# Side-chain replacements in an antibody Fv against a Hahellaceae ubiquinone-binding protein

Target, a ubiquinone-binding protein from Hahellaceae (possibly a single domain of it): MRTPMQMFELVNDVEAYPKFLPWCRQVAVLSAGERAMTASLTVGKGRVLHSFTTRNTLSPHESIHMQLVDGPLSRLQGTWQFKPLGAEGCRVTLSLDYGLSGRLSSFAAEPLLQSMAGEVMDAFIKRAGELY

Starting Fv: VH: QVQLTESGPGLVAPSQSLSITCTVSGFSLTDYLVHWVRQPPGKGLEWLVVILSNGKTYYNSALKSRLSISKDNSKSQVFLKMNSLQTDDTAMYYCARLDVEGYWGQGTTLTVSS VL: DIELTQSPATLSVTPGDSVSLSCRASQSIVTLLHWYQQKSHESPRLLIKYAKRLESGIPSRFSGSGSGTDFTLSINSVETEDFGMYFCQQNAQYPFTFGGGTKLEIK

In silico complex, binder last:
């Protein structure tokens, strides 16, 4: 069982992602504060790599809203929510909403994005077991 | 409007330490990172160091043993310190935001000479 | 560390010429490559971000291309105000790095 604070901190520690997300090759934090963060992620499987830069709006221990600054999509929004489950547990959800551009890079990025979305919750749950 | 302004000693003797201050306005240091970059005369730009909100610090790999960085969010100031100065540390020193916007200070010249 | 190699070191041209400046990364940075202009006695000025996005207020004669490891800054019909230094910069991973620069000078 993990608290909303523990799960929020795990998800917000984007620099740790390459340690446990095999599709995440590198991360750079470009700005960071209590309520906001901008980071660039280099992601891929095999030799095909994509970069996503997002501006994240943080509600500490409650939610993270991600909005695309630059990447191979016409738009991307994501929301992590961390809701208490009893005294010491947490329900974590991730919602993604994105649009494709007509560019080749957008078509190449969509299968990776879908694969990431299907795998990400299990990876963070496993990581939480390793840390807490 | 976003502004960054460097202030430093101008002239320093070899083996001494550098202290340079970046004062910012138009944004909060709790929201944005300020990087240090230098440029020796007639040469290119060399990235030096940044401090994140959680205190984590990234350094130029070649200079890491001589660099430190700190900030005071309430004074809107970022501080660069470099130890064991040599003449090849003579450069223009800039503070800059290297996020999705390219805001730079005017720079302050450091000369390291006897 | 990611090394950025710019070529040529110097490019001598006449106003009206079109030119291309090269930046190569030692490993893929995808599109996390940015171009700066620096005129004599001035601070760097951001021209292009994310390899090809023109910064607001920059003339349309500037353009960028490339991804992965090979990047190009192009200036269509160089004007007298364009002479100076050009640097590429990566923010794909720390430490951030700059290329060594290309000097664009009048022939």
């Amino acid at each position: 069982m993990r608290t909303p604070m523990q799960m929020f901190e795990l998800v917000n520690d984007v620099e740790a992602y390459p340690k446990f997300l095999p599709w995440c090759r590198q991360v750079a934090v470009l700005s960071a504060g209590e309520r906001a963060m901008t980071a660039s992620l280099t992601v891929g499987k095999g030799r095909v790599l994509h970069s996503f830069t997002t501006r994240n709006t943080l509600s500490p221990h409650e939610s993270i809203h991600m909005q695309l600054v630059d990447g191979p999509l016409s738009r991307l929004q994501g929301t992590w929510q961390f809701k208490p489950l009893g005294a010491e547990g947490c329900r974590v959800t991730l919602s993604l909403d994105y649009g494709l551009s007509g560019r080749l890079s957008s078509f190449a990025a969509e299968p990776l994005l879908q694969s990431m979305a299907g795998e990400v919750m299990d990876a963070f749950i496993k990581r939480a077991g390793e840390l807490y | 409007q976003v502004q960054l302004t460097e202030s430093g000693p101008g002239l320093v003797a070899p083996s001494q330490s550098l202290s340079i201050t970046c004062t910012v306005s138009g944004f909060s240091l709790t929201d944005y990172l300020v990087h240090w970059v230098r440029q020796p005369p007639g040469k290119g730009l060399e990235w030096l160091v940044v401090i994140l909100s959680n205190g984590k610090t990234y350094y130029n790999s070649a200079l890491k043993s001589r660099l430190s960085i700190s900030k005071d969010n309430s004074k809107s100031q970022v501080f660069l310190k470099m130890n064991s100065l040599q003449t090849d540390d003579t450069a223009m020193y800039y503070c800059a935001r290297l996020d999705v916007e390219g805001y730079w200070g005017q720079g302050t010249t450091l000369t390291v000479s006897s | 560390d990611i090394e950025l190699t710019q070529s040529p070191a110097t490019l001598s041209v006449t106003p009206g010429d079109s030119v291309s400046l090269s930046c190569r990364a030692s490993q893929s940075i995808v599109t996390l490559l940015h171009w700066y202009q620096q005129k004599s006695h001035e601070s760097p000025r951001l021209l292009i971000k994310y390899a090809k996005r023109l910064e607001s207020g920059i003339p349309s004669r500037f353009s960028g291309s490339g991804s992965g490891t090979d990047f190009t800054l192009s200036i269509n019909s160089v004007e007298t105000e364009d002479f100076g230094m050009y640097f590429c910069q990566q923010n794909a991973q720390y430490p951030f790095t700059f290329g060594g620069g290309t000097k664009l000078e009048i022939k």

The site lay mostly on target strands, taking in Q26, the stretch from A28 to A32, T38, S40, T42, H50, S51, T53, R55, V69 and D70. Helical E15 and loop residues G33, E34 and L49 completed it.

Every structure here was modelled and every binding outcome predicted from those models, with nothing measured. Numbering runs sequentially along each chain and follows no antibody scheme. Each variant was built on the current lead, initially the starting Fv, and compared with it.

## Heavy-chain L33R + light-chain Y50H

Heavy-chain L33R + light-chain Y50H ranked far lower than the starting Fv. The leucine, in CDR-H1, had rested on target V29, L30 and S31, and the tyrosine, in CDR-L2, on target T53 and D70. The variant could not be placed reliably, so its new contacts were unknown. Arginine brought charge to a largely nonpolar patch and histidine offered a smaller ring, and either could have been responsible.

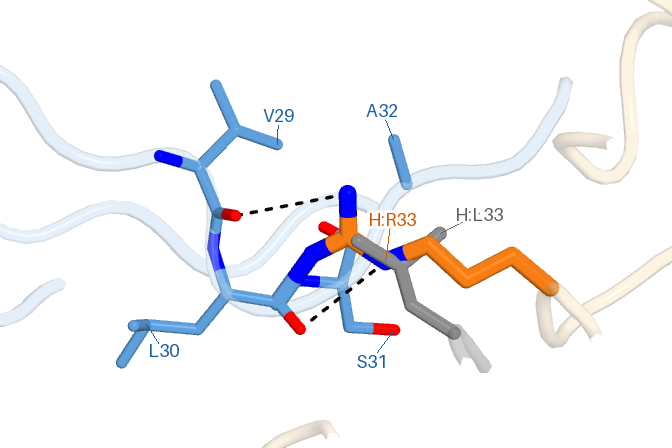
Heavy-chain L33R beside target V29, L30, S31 and A32, with the old side chain in gray, the new one in orange and target residues in blue. Only one of the repeated predictions is pictured each time, with dashes for its possible hydrogen bonds; the discussion ignores those that don't recur across predictions.

## Heavy-chain Y58I + light-chain R53T

The calculation strongly disfavored heavy-chain Y58I + light-chain R53T, and no dependable binding geometry emerged. Y58, in CDR-H2, had lain against target E15 and hydrogen-bonded to it. R53, in CDR-L2, had formed a salt bridge with target D70 and a hydrogen bond to the V69 backbone. Isoleucine has no side-chain donor and threonine is short and neutral, so the pair probably gave up polar anchors to both acidic residues at once.

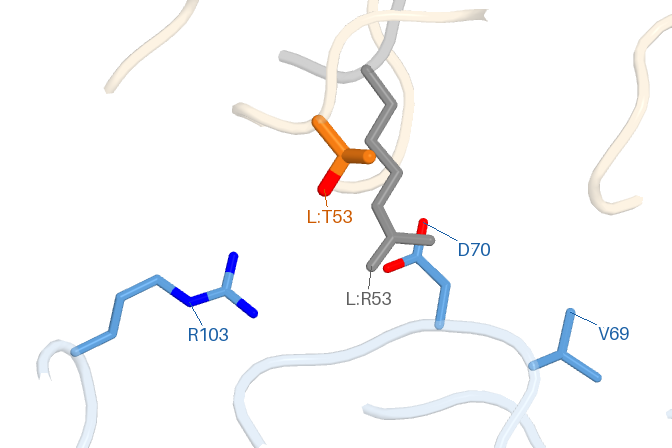
Light-chain R53T with target V69, D70 and R103.

## Light-chain S28D + F96W

With light-chain S28D + F96W, the modelled interface deteriorated sharply and the Fv's position became uncertain. S28, in CDR-L1, had only grazed target Q26 and L49, whereas F96, in CDR-L3, had packed against target A28 and L30. The larger indole may have crowded that patch, although the added negative charge could not be excluded as the cause.

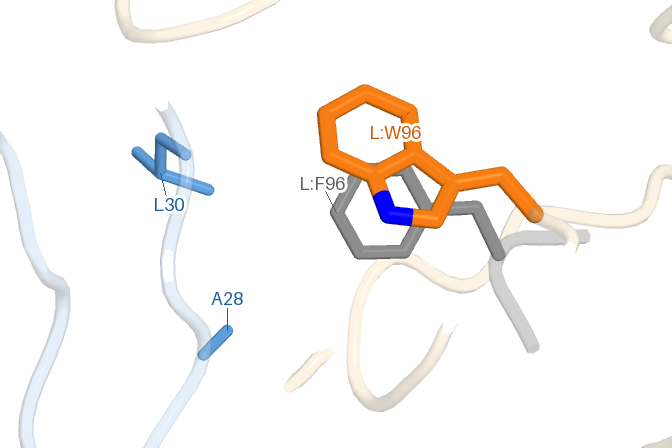
Light-chain F96W next to target A28 and L30.

## Light-chain Q93N

Light-chain Q93N ranked higher and became the current lead. The CDR-L3 glutamine had simply leaned on target Q26, while asparagine kept that contact and added a hydrogen bond. Being one methylene shorter, it apparently held its amide at a more suitable distance. Elsewhere, heavy-chain Y32 came into contact with target S31.

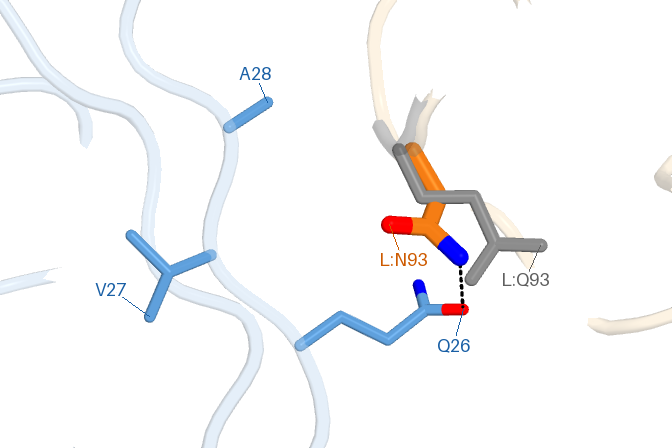
Light-chain Q93N near target Q26, V27 and A28.

## Heavy-chain L52R + light-chain F96Y

Heavy-chain L52R + light-chain F96Y ranked much worse than the current lead, with no trustworthy model of the complex. L52, in CDR-H2, had been at the very edge of contact with target E15, and arginine introduced a long, charged side chain there. At light-chain 96, tyrosine added a hydroxyl to the ring that had sat on target A28 and L30, where it may have lacked room or a partner. This variant alone could not separate the two effects.

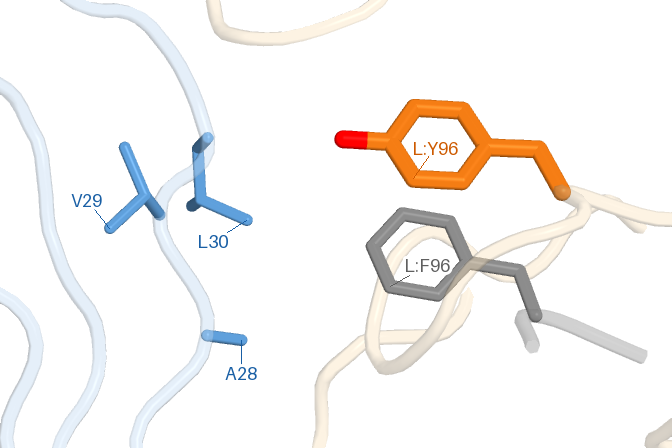
Light-chain F96Y alongside target A28, V29 and L30.

## Heavy-chain L33F + light-chain A92I

The combination heavy-chain L33F + light-chain A92I was predicted to stabilize the complex and was carried forward with light-chain Q93N. Phenylalanine retained the leucine's contacts with target V29, L30 and S31 and extended them to A32. In CDR-L3, alanine had only brushed target Q26 and A28, whereas isoleucine packed against T42. Both plausibly filled spare space with nonpolar surface, but neither was tested alone.

Other contacts shifted too. Heavy-chain K56 gained a salt bridge with target E15. Light-chain Q27 and T31 lost their hydrogen bonds to target Q26 and S51, respectively, and light-chain L32 left target S40.

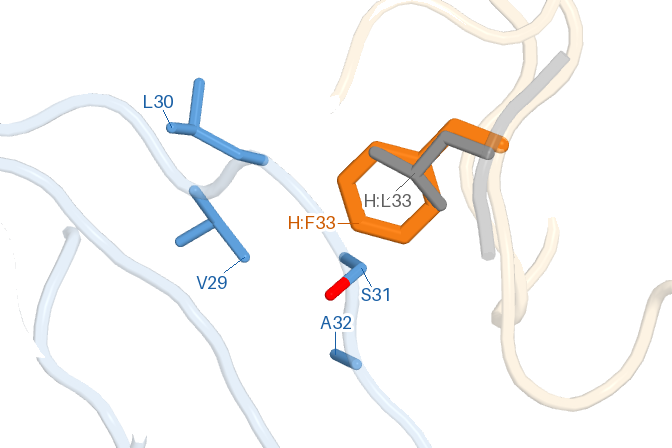
Heavy-chain L33F against target V29, L30, S31 and A32.

## Heavy-chain Y58S + light-chain I92M

Heavy-chain Y58S + light-chain I92M left the ranking essentially unchanged, and the current lead was kept. Serine made no stable contact with the target, so the tyrosine's hydrogen bond to target E15 disappeared, as did the heavy-chain K56 salt bridge. The flexible methionine kept target T42 and also reached Q26.

The gain may have offset the losses, or all may have mattered little. Either way, heavy-chain Y58 was replaceable in this setting, which cast some suspicion on light-chain R53T in the earlier pair.

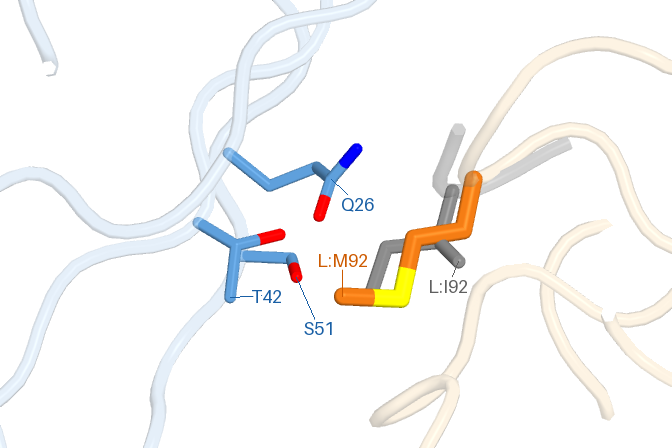
Light-chain I92M with target Q26, T42 and S51.

## Heavy-chain Y32D

Heavy-chain Y32D was predicted to destabilize the complex severely. The CDR-H1 tyrosine had packed against target S31, and the aspartate variant found no convincing placement. A short carboxylate cannot replace a broad ring and is costly to shield from water, which may explain the result. The tyrosine might also have supported the shape of its own loop.

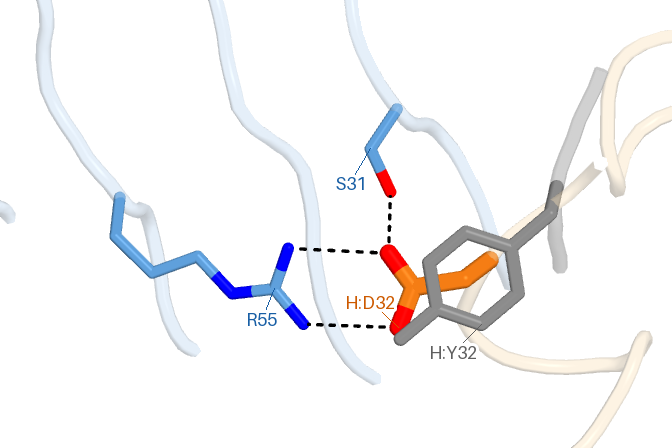
Heavy-chain Y32D with target S31 and R55.

## Light-chain Y50S + Y94D

Light-chain Y50S + Y94D fell far below the current lead in the ranking, and how it would sit on the target was unresolved. Y50 had by then covered target T53, V69 and D70, while Y94, in CDR-L3, had hydrogen-bonded to the target V29 backbone. Serine probably left much of the first surface uncovered, and aspartate lacked tyrosine's reach and donor hydroxyl. Their separate contributions were unknown.

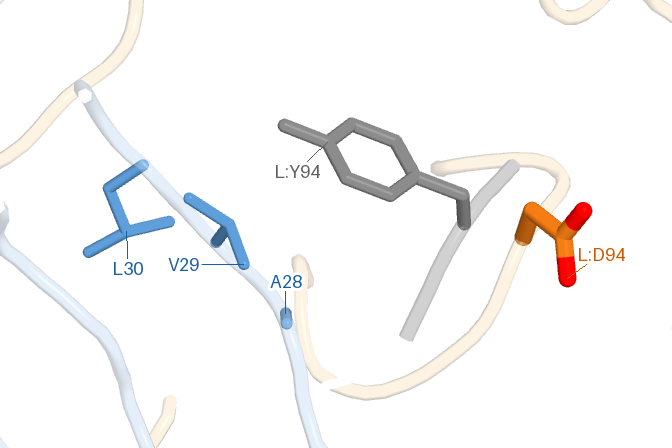
Light-chain Y94D, overlaid on the current lead's pose, with target A28, V29 and L30.

## Heavy-chain D99I

The modelled interface deteriorated greatly with heavy-chain D99I, leaving no reliable arrangement to inspect. The CDR-H3 aspartate had packed against target L30, so a hydrophobic replacement might have seemed a natural match. That contact did not explain the outcome. Perhaps the carboxylate helped organize the loop, or the branched isoleucine did not fit.

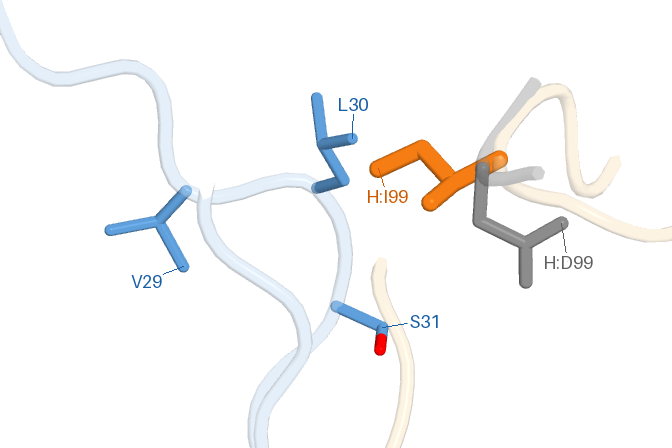
Heavy-chain D99I near target V29, L30 and S31.

## Light-chain Y94T

On its own, light-chain Y94T was heavily disfavored by the calculation, and its placement was uncertain. Threonine preserved a hydroxyl but held it much closer to the main chain, probably too far away to reproduce tyrosine's hydrogen bond to the target V29 backbone.

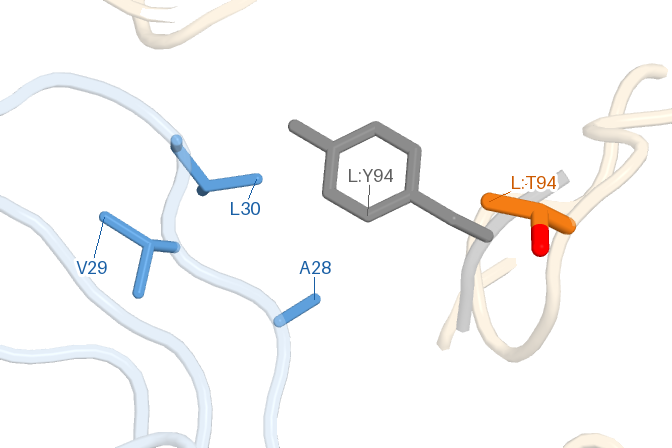
Light-chain Y94T, superimposed on the current lead's pose, beside target A28, V29 and L30.

## Light-chain Y94L

Light-chain Y94L ranked far worse and yielded no credible complex. Leucine supplied nonpolar bulk but no side-chain group able to bond to the target V29 backbone. Together with the threonine and aspartate variants, this suggested that the position depended on tyrosine's long aromatic shape, its distant hydroxyl, or both.

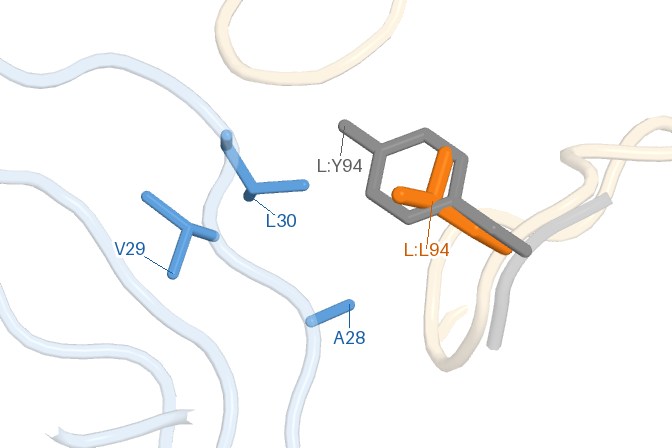
Light-chain Y94L, laid over the current lead's pose, with target A28, V29 and L30.

## Heavy-chain L52R

Heavy-chain L52R, this time alone, improved the modelled interface and became the current lead. Where leucine had hardly reached target E15, arginine formed a salt bridge with it. It appeared to take over the glutamate, since heavy-chain K56 and Y58 lost their bonds to that residue. Light-chain L32 regained target S40, and light-chain I92 lost target T42.

This made light-chain F96Y the likelier source of trouble in the earlier pairing, although the background had since changed.

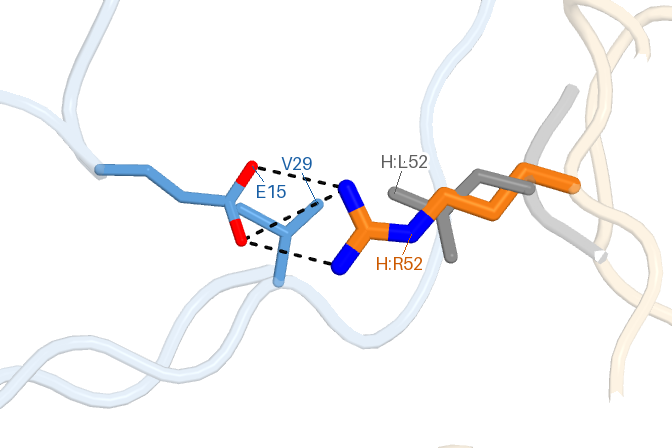
Heavy-chain L52R with target E15 and V29.

## Light-chain L32Q

Light-chain L32Q ranked about level with the current lead and was not retained. The CDR-L1 leucine had packed against target S40 and S51, and glutamine hydrogen-bonded to those same serines. The new bonds probably just repaid the lost packing and the cost of stripping water from polar groups.

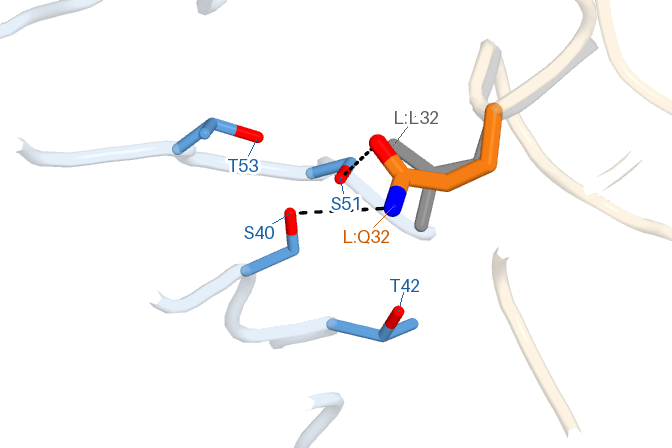
Light-chain L32Q among target S40, T42, S51 and T53.

## The resulting Fv and the target's preferences

The best design overall carried heavy-chain L33F + L52R and light-chain A92I + Q93N. It ranked far higher than the starting Fv, and its interface was predicted with confidence.

Final Fv: VH: QVQLTESGPGLVAPSQSLSITCTVSGFSLTDYFVHWVRQPPGKGLEWLVVIRSNGKTYYNSALKSRLSISKDNSKSQVFLKMNSLQTDDTAMYYCARLDVEGYWGQGTTLTVSS VL: DIELTQSPATLSVTPGDSVSLSCRASQSIVTLLHWYQQKSHESPRLLIKYAKRLESGIPSRFSGSGSGTDFTLSINSVETEDFGMYFCQQNINYPFTFGGGTKLEIK

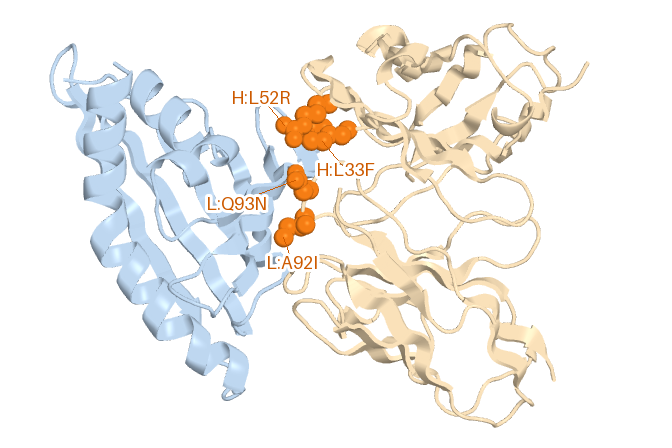
The whole final complex, with the target in pale blue, the binder in pale orange and side chains that differ from the start as orange spheres.

The predictions favored close, mostly aromatic packing over the target strand from V29 to A32. Heavy-chain F33 lay along it, heavy-chain Y32 covered S31, and light-chain F96 and heavy-chain D99 met L30. Heavy-chain D31 and S53 hydrogen-bonded to the target A32 backbone. On other strands, light-chain Y50 covered target T53, V69 and D70, with heavy-chain V100 also against V69, while light-chain V30 rested on target L49, H50 and S51.

The best-ranked model also set a long, positive side chain against target E15 (heavy-chain R52) and D70 (light-chain R53), though only the former was tested in isolation. Near target Q26, the calculation favored asparagine at light-chain 93 and accommodated isoleucine or methionine at 92. Light-chain 32 accepted either leucine or glutamine, and heavy-chain 58 tolerated serine in one pairing.

The clearest replacements to avoid, by these predictions, were heavy-chain Y32D and D99I and light-chain Y94T and Y94L. Light-chain Y94 appeared worth keeping even though, like light-chain N93, it was not among the final model's main contacts. Charge at heavy-chain 33, larger side chains at light-chain 96 and smaller ones at light-chain 50 or 53 were also disfavored, but only in paired variants, so those cautions were less certain.